Reading a nanobody interface with holo-[acyl-carrier-protein] synthase

An arginine stands out from a loop of Streptomyces avermitilis holo-[acyl-carrier-protein] synthase, beside helices that mix leucines with acidic side chains. This patch is the target for a series of nanobody designs. Every structure and binding outcome here is a computer's forecast, not a measurement.

Target sequence: MSIIGVGIDVAEIDRFRASLERTPGLADRLFLERELLLPNGERRGIASLAARFAAKEAVAKALGAPGGLYWTDAEVWVEDSGRPRLRVTGTVAARAAELGVQSWHVSLSHDAGVASAVVVAEG

Starting nanobody: QLQLVESGGGLVQAGGSMRLSCAASRNIIGFSVGWHRQAPGKQRELVAKIFDDRTEYADSVKGRFTISRDNTKNTVYLQMNSLKVEDTAVYYCAALDSSKLRFYWGQGTQVTVSS

This is the structural model for those sequences.
Amino acid sequence: MSIIGVGIDVAEIDRFRASLERTPGLADRLFLERELLLPNGERRGIASLAARFAAKEAVAKALGAPGGLYWTDAEVWVEDSGRPRLRVTGTVAARAAELGVQSWHVSLSHDAGVASAVVVAEG
Amino acid sequence: QLQLVESGGGLVQAGGSMRLSCAASRNIIGFSVGWHRQAPGKQRELVAKIFDDRTEYADSVKGRFTISRDNTKNTVYLQMNSLKVEDTAVYYCAALDSSKLRFYWGQGTQVTVSS
């Protein structure tokens, strides 16, 4: 087993919110509907969404920042325990397979107006 | 501020077709509008959504369902063909104002597919 890649990204939450507000449809391009909503149908908070965006960027960096990846092909979901997990499909899964990635690790955090994510691709 | 009213649901035999309508109380240009469904004992799931000229479908309905909109009537439609018993659910219209990340939900309409 080896580390194939590591990615980190940081997003300022207010700037992220402003980008979503300024660009109609951006939220739909960045997130699956189930990432936008809590299980009870309420909207997920902006800090949590910013962290998920940072996670998607971190996935791309862990894969060597290739072109052509879709943000919705890297999904952040949460186990009942509250632990975040990655599910990769489509363009992201194809690149991960080329590199021999067998498993993913993710951690998210937000505080002081900043959201961050770290991703490890392991083979 | 935005009200969504679904109509067109009811009982249909498997293999049949049905068209749902979602009437919005005002202009929905700039909204992402879609249909979700909830079967008994299951969580609500996205069926189809439309924003501008782009559409997205759940894998389970691709090729059978078509979402469309008529901005002059502030209405979004879901054409459901080749219906299966598994499509039985309450269907909800939902609109996302992406500039404010705010969802608006209709009250739902029942679709029942009998064998």

That arginine is the target's Arg43, and in the starting model the binder's CDR3 loop rests Leu101 and Phe103 against it. In CDR2, binder Lys49 pairs with target Asp28 and Glu33. All replacements are in the binder, and each design is compared with the baseline, the best design so far.

Problem: What does S99V do in CDR3?

Solution: It is predicted to diminish binding. Binder Ser99 lies against target Glu21, and valine trades its hydroxyl for a branched, nonpolar group. The model cannot place this design reliably, so the cause is unclear.

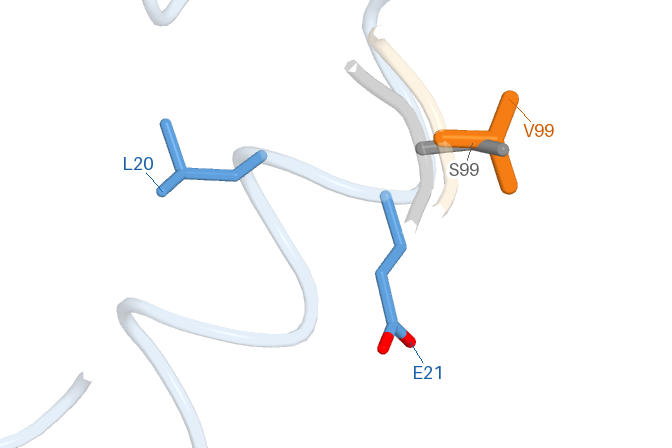
S99V near target Leu20 and Glu21, with the old side chain gray, the new one orange and target residues blue. Here and below, any dashes link polar atoms that lie close in one sampled model; the discussion ignores those that don't recur across predictions.

Problem: How does G30K+L101Y, spanning CDR1 and CDR3, fare?

Solution: The calculation favors it, and it becomes the baseline. Binder Leu101 touches target Leu20 and Arg43. Tyr101 keeps the packing and backbone hydrogen bond with Arg43, spreads across target Leu36, Arg44, Ile46 and Leu49, and hydrogen-bonds to the backbones of Leu36 and Arg44. Binder Lys30 only grazes target Pro24, so tyrosine is the likelier contributor, though this design cannot separate them.

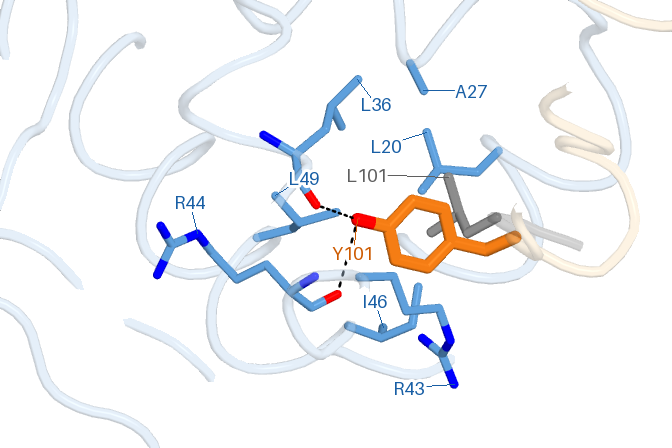
L101Y among target Leu20, Leu36, Arg43, Arg44, Ile46 and Leu49.

Problem: What if Y101I+F103L makes two CDR3 aromatics aliphatic?

Solution: The design comes out far behind in the prediction. In the baseline, binder Phe103 covers target Leu36, Leu37 and Arg43, alongside Tyr101. Smaller side chains may leave that surface underfilled, but no dependable structure emerges.

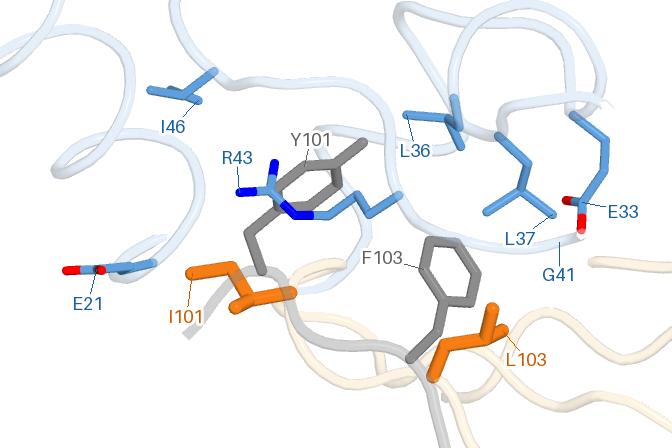
Y101I+F103L near target Leu36, Leu37 and Arg43.

Problem: And Y101I+F103Q, with an amide at 103?

Solution: This is computed to be unfavorable. Isoleucine lacks tyrosine's hydroxyl, and glutamine is presumably a poor partner for the target's leucines. The new contacts are uncertain.

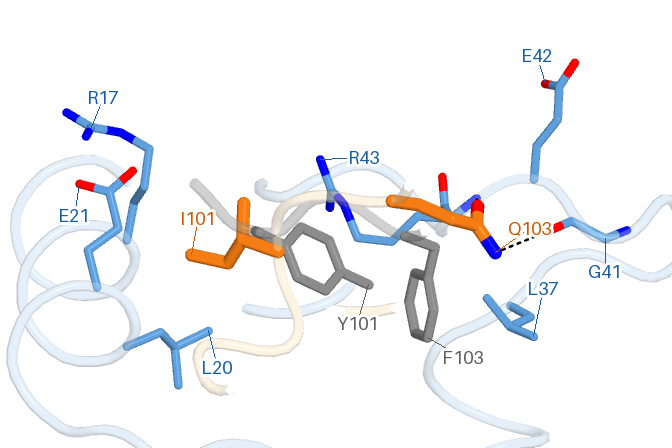
Y101I+F103Q near target Leu20, Leu37 and Arg43.

Problem: What comes of S32T+Y101E, in CDR1 and CDR3?

Solution: Predicted binding diminishes sharply, with no trustworthy pose. Binder Ser32 hydrogen-bonds to target Asp28, and threonine adds bulk there. Glutamate might suit the target's arginines but would put charge near its Leu36 and Ile46. Either replacement could be responsible.

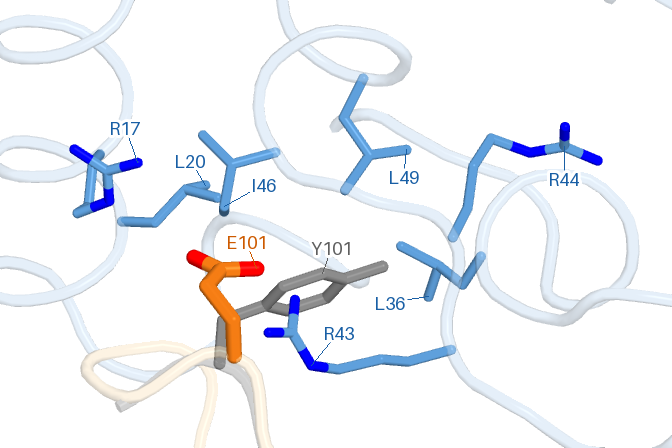
Y101E laid onto the earlier pose, near target Leu36, Arg43 and Arg44.

Problem: How does CDR3 respond to S99N+F103M?

Solution: The calculation strongly disfavors the pair. Asparagine enlarges the residue beside target Glu21, while flexible methionine replaces a flat ring against target Leu36 and Leu37. Lost packing is plausible, but the model offers no firm arrangement.

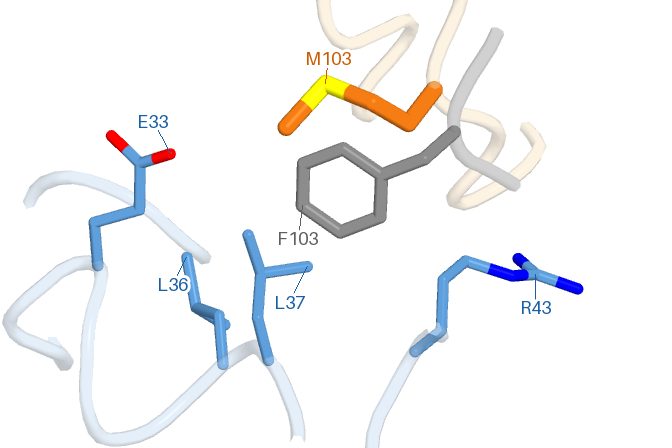
F103M near target Glu33, Leu36, Leu37 and Arg43.

Problem: What does S99V do with Lys30 and Tyr101 in the binder?

Solution: It again comes out behind in the prediction. Serine's contact with target Glu21 is the same as before, and valine's placement remains unresolved.

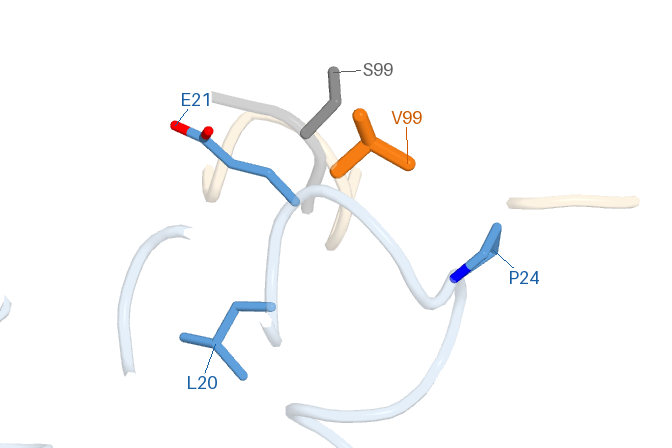
S99V beside target Leu20, Glu21 and Pro24.

Problem: What if F51Y+Y101F adds a hydroxyl in CDR2 and removes one in CDR3?

Solution: The exchange is predicted to diminish binding. Binder Phe51 sits on target Pro24 and Gly25, where a hydroxyl may be unwelcome, and Phe101 cannot make tyrosine's side-chain hydrogen bonds. Neither explanation is isolated, and the geometry is uncertain.

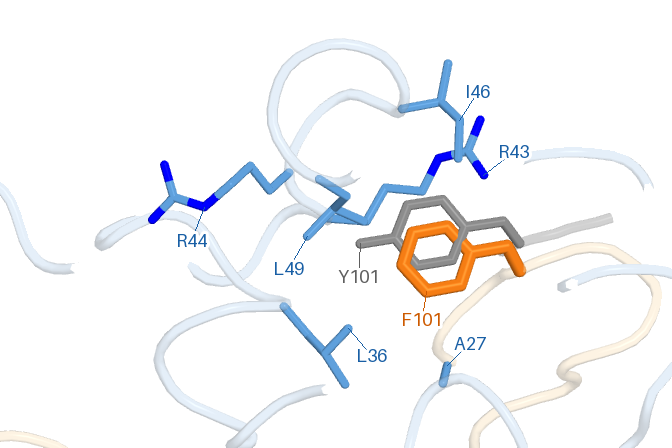
Y101F near target Leu36, Arg43, Arg44 and Ile46.

Problem: How do the CDR3 neighbors S98T+S99V behave together?

Solution: They are predicted to boost binding, and both join the baseline. Binder Ser98 only brushes the target, whereas Thr98 rests on target Gly25 and hydrogen-bonds to its backbone. Binder Val99 keeps the contact with target Glu21 and adds Pro24. Since S99V alone falls behind on the same baseline, threonine makes the difference, perhaps by seating the loop so that valine fits.

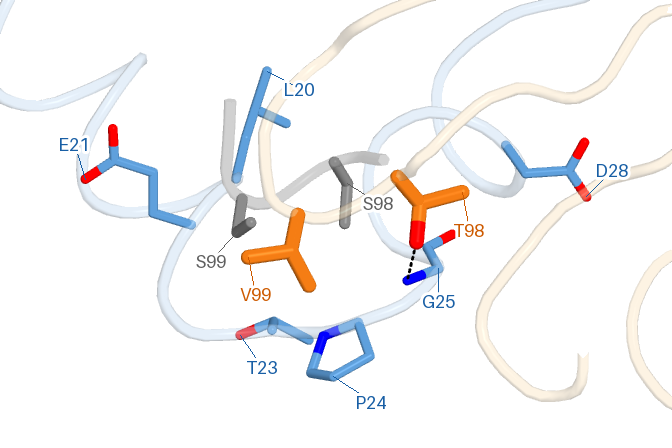
S98T+S99V beside target Glu21, Pro24 and Gly25.

Problem: What does Y101I do by itself?

Solution: It comes out level in the prediction, and tyrosine stays. Binder Ile101 touches only target Leu36 and Arg43, without the hydrogen bonds. Elsewhere, binder Lys49 loses its salt bridge to target Glu33, but packing on target Asp28 increases. Such shifts may compensate; tyrosine's extra contacts appear dispensable here.

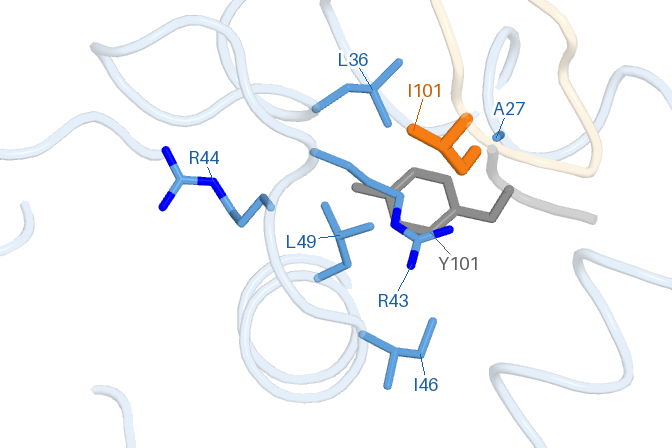
Y101I near target Leu36, Arg43, Arg44 and Ile46.

Problem: Where does K49R+F103V, in CDR2 and CDR3, land?

Solution: Far behind in the prediction, with no settled pose. Arginine keeps the charge that pairs with target Asp28 and Glu33 but changes its shape, while valine has much less reach toward the target's leucines than phenylalanine. Either could matter.

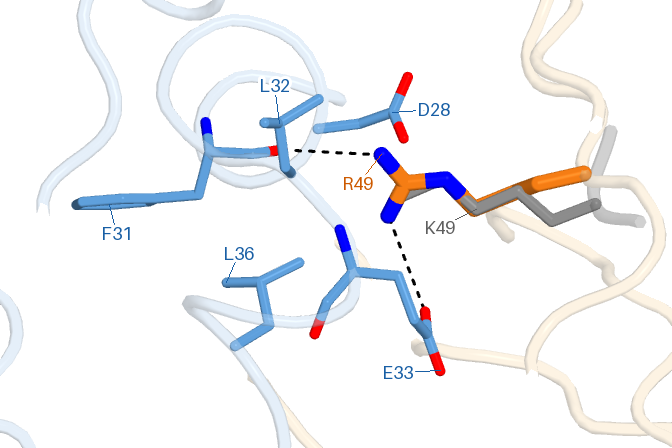
K49R near target Asp28 and Glu33.

Problem: What about K49Q+L96G in the same loops?

Solution: This is computed to be highly unfavorable. Neutral glutamine cannot form lysine's salt bridges. Binder Leu96 only skims target Leu36, but glycine could loosen CDR3. Without a reliable structure, both reasons are inferences.

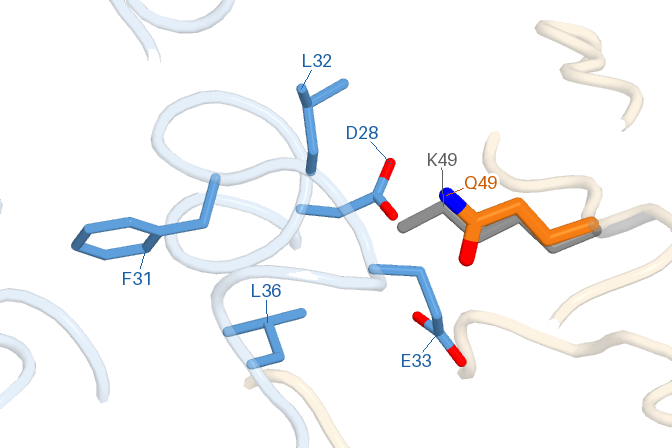
K49Q laid onto the earlier pose, near target Asp28 and Glu33.

Problem: What does F103L do alone?

Solution: It is predicted to diminish binding greatly. Leucine is still hydrophobic, so greasiness alone seems insufficient. Its contacts cannot be assigned, but spanning target Leu36, Leu37 and Arg43 probably takes phenylalanine's broad, flat ring.

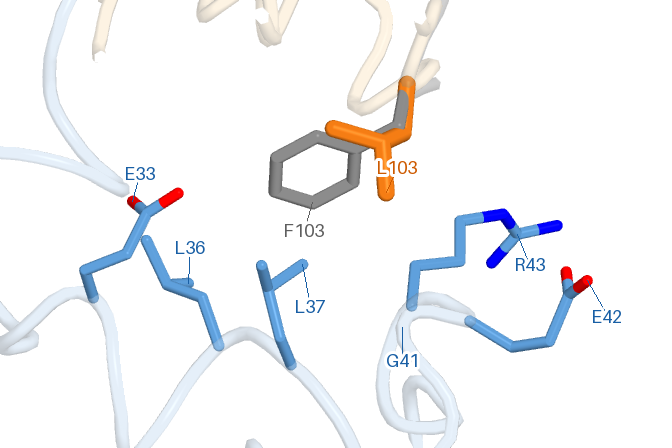
F103L near target Leu36, Leu37 and Arg43.

Problem: What happens when K30G returns glycine to CDR1?

Solution: The design comes out ahead in the prediction and becomes the baseline. Neither residue holds a steady target contact, so the effect may be indirect, perhaps through glycine's backbone freedom. Binder Ser32 gains packing against target Asp28, and binder Phe103 against target Glu33. This also points to tyrosine as the useful half of G30K+L101Y.

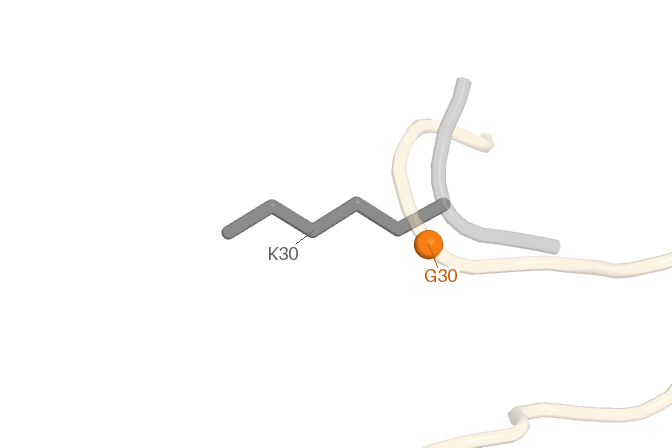
K30G, with no target residue close enough to draw.

Problem: How does K49S+Y101Q fare, with neutral polar residues in CDR2 and CDR3?

Solution: It is heavily disfavored by the calculation, and its placement is unclear. Serine gives up the charge facing target Asp28 and Glu33, and glutamine gives up the ring beside target Arg43. Their costs cannot be separated.

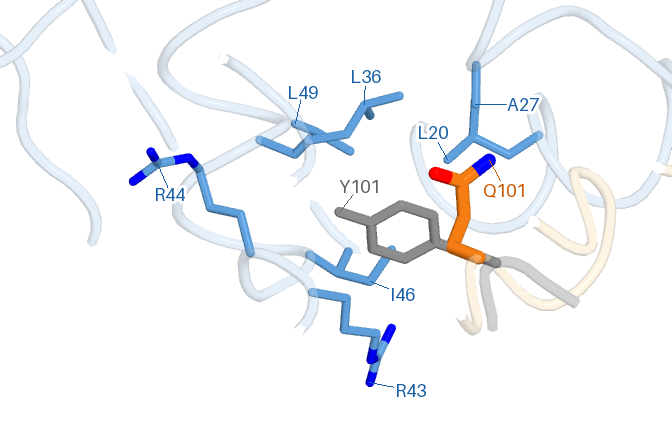
Y101Q laid onto the earlier pose, near target Leu36, Arg43 and Arg44.

Problem: What does the extra carbon of V99L do?

Solution: It is computed to be unfavorable. Valine touches target Glu21 and Pro24, while leucine shifts to Arg22, Thr23 and Pro24. Binder Ser32 also loses its packing on target Asp28, suggesting that the longer side chain nudges the interface.

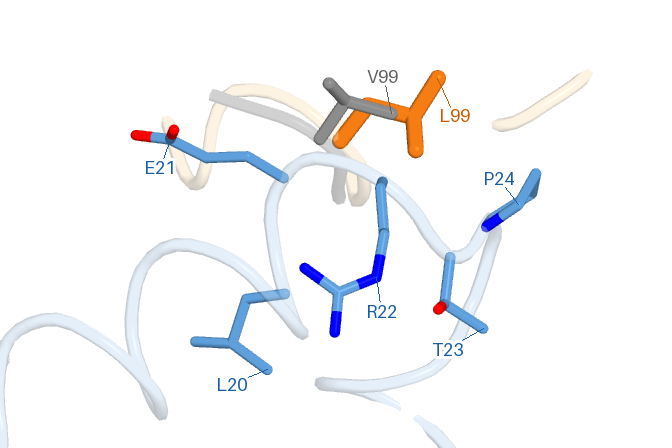
V99L beside target Glu21, Arg22, Thr23 and Pro24.

Problem: And T98H, one position earlier?

Solution: Predicted binding drops steeply. Threonine nestles against the backbone of target Gly25, where a histidine ring may not fit, though no convincing pose confirms this.

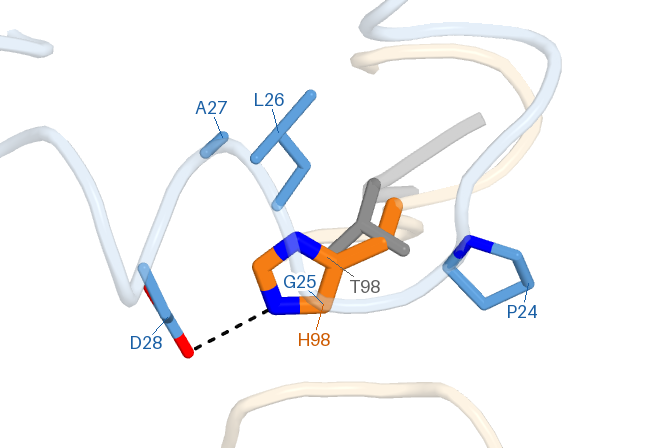
T98H near target Pro24, Gly25 and Asp28.

Problem: What does E56W do in CDR2?

Solution: It falls far behind in the prediction. Binder Glu56 hardly reaches target Leu32, and the tryptophan design cannot be positioned with confidence. The contacts do not explain this result.

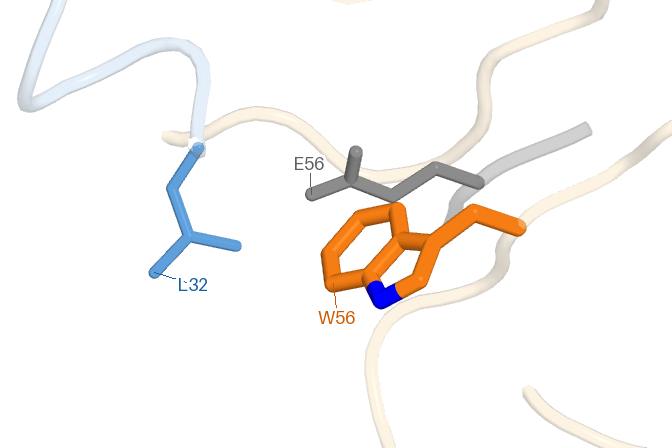
E56W beside target Leu32.

Problem: What follows from V99H+F103D in CDR3?

Solution: The pair is computed to be very unfavorable, with no clear geometry. Histidine may crowd target Glu21 and Pro24, while aspartate would replace a ring with negative charge near the target's leucines and Glu33.

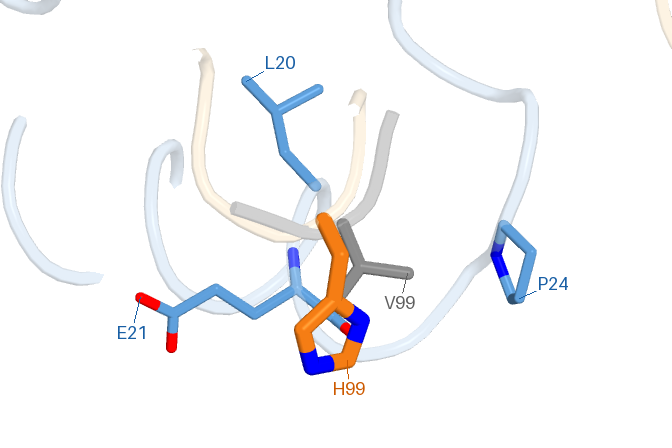
V99H laid onto the earlier pose, near target Leu20, Glu21 and Pro24.

The best design overall carries S98T+S99V+L101Y relative to the start. It comes out far ahead of the start in the prediction, with a moderately confident modelled interface.

Final nanobody: QLQLVESGGGLVQAGGSMRLSCAASRNIIGFSVGWHRQAPGKQRELVAKIFDDRTEYADSVKGRFTISRDNTKNTVYLQMNSLKVEDTAVYYCAALDTVKYRFYWGQGTQVTVSS

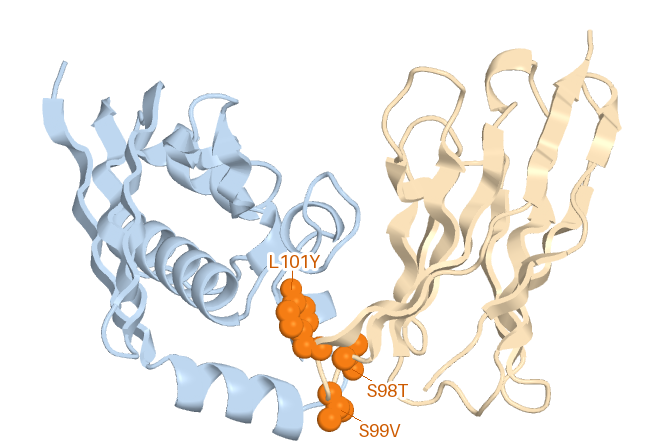
The final complex, with the target pale blue, the binder pale orange and side chains that differ from the start as orange spheres.

What does this target want? The predictions favor phenylalanine at binder position 103, across target Leu36, Leu37 and Arg43; every design replacing it falls behind. At 101 they favor tyrosine, though isoleucine ties in one setting. They also favor compact, branched Thr98 and Val99 together, against target Glu21, Pro24 and Gly25.

On the acidic side, the favored design keeps binder Lys49 between target Asp28 and Glu33, supported by binder Ser32, His36 and Arg54, although Lys49 is never replaced alone. The predictions prefer glycine to lysine at binder position 30, and argue against valine at 99 without Thr98, bulkier residues at 98 or 99, and tryptophan at 56.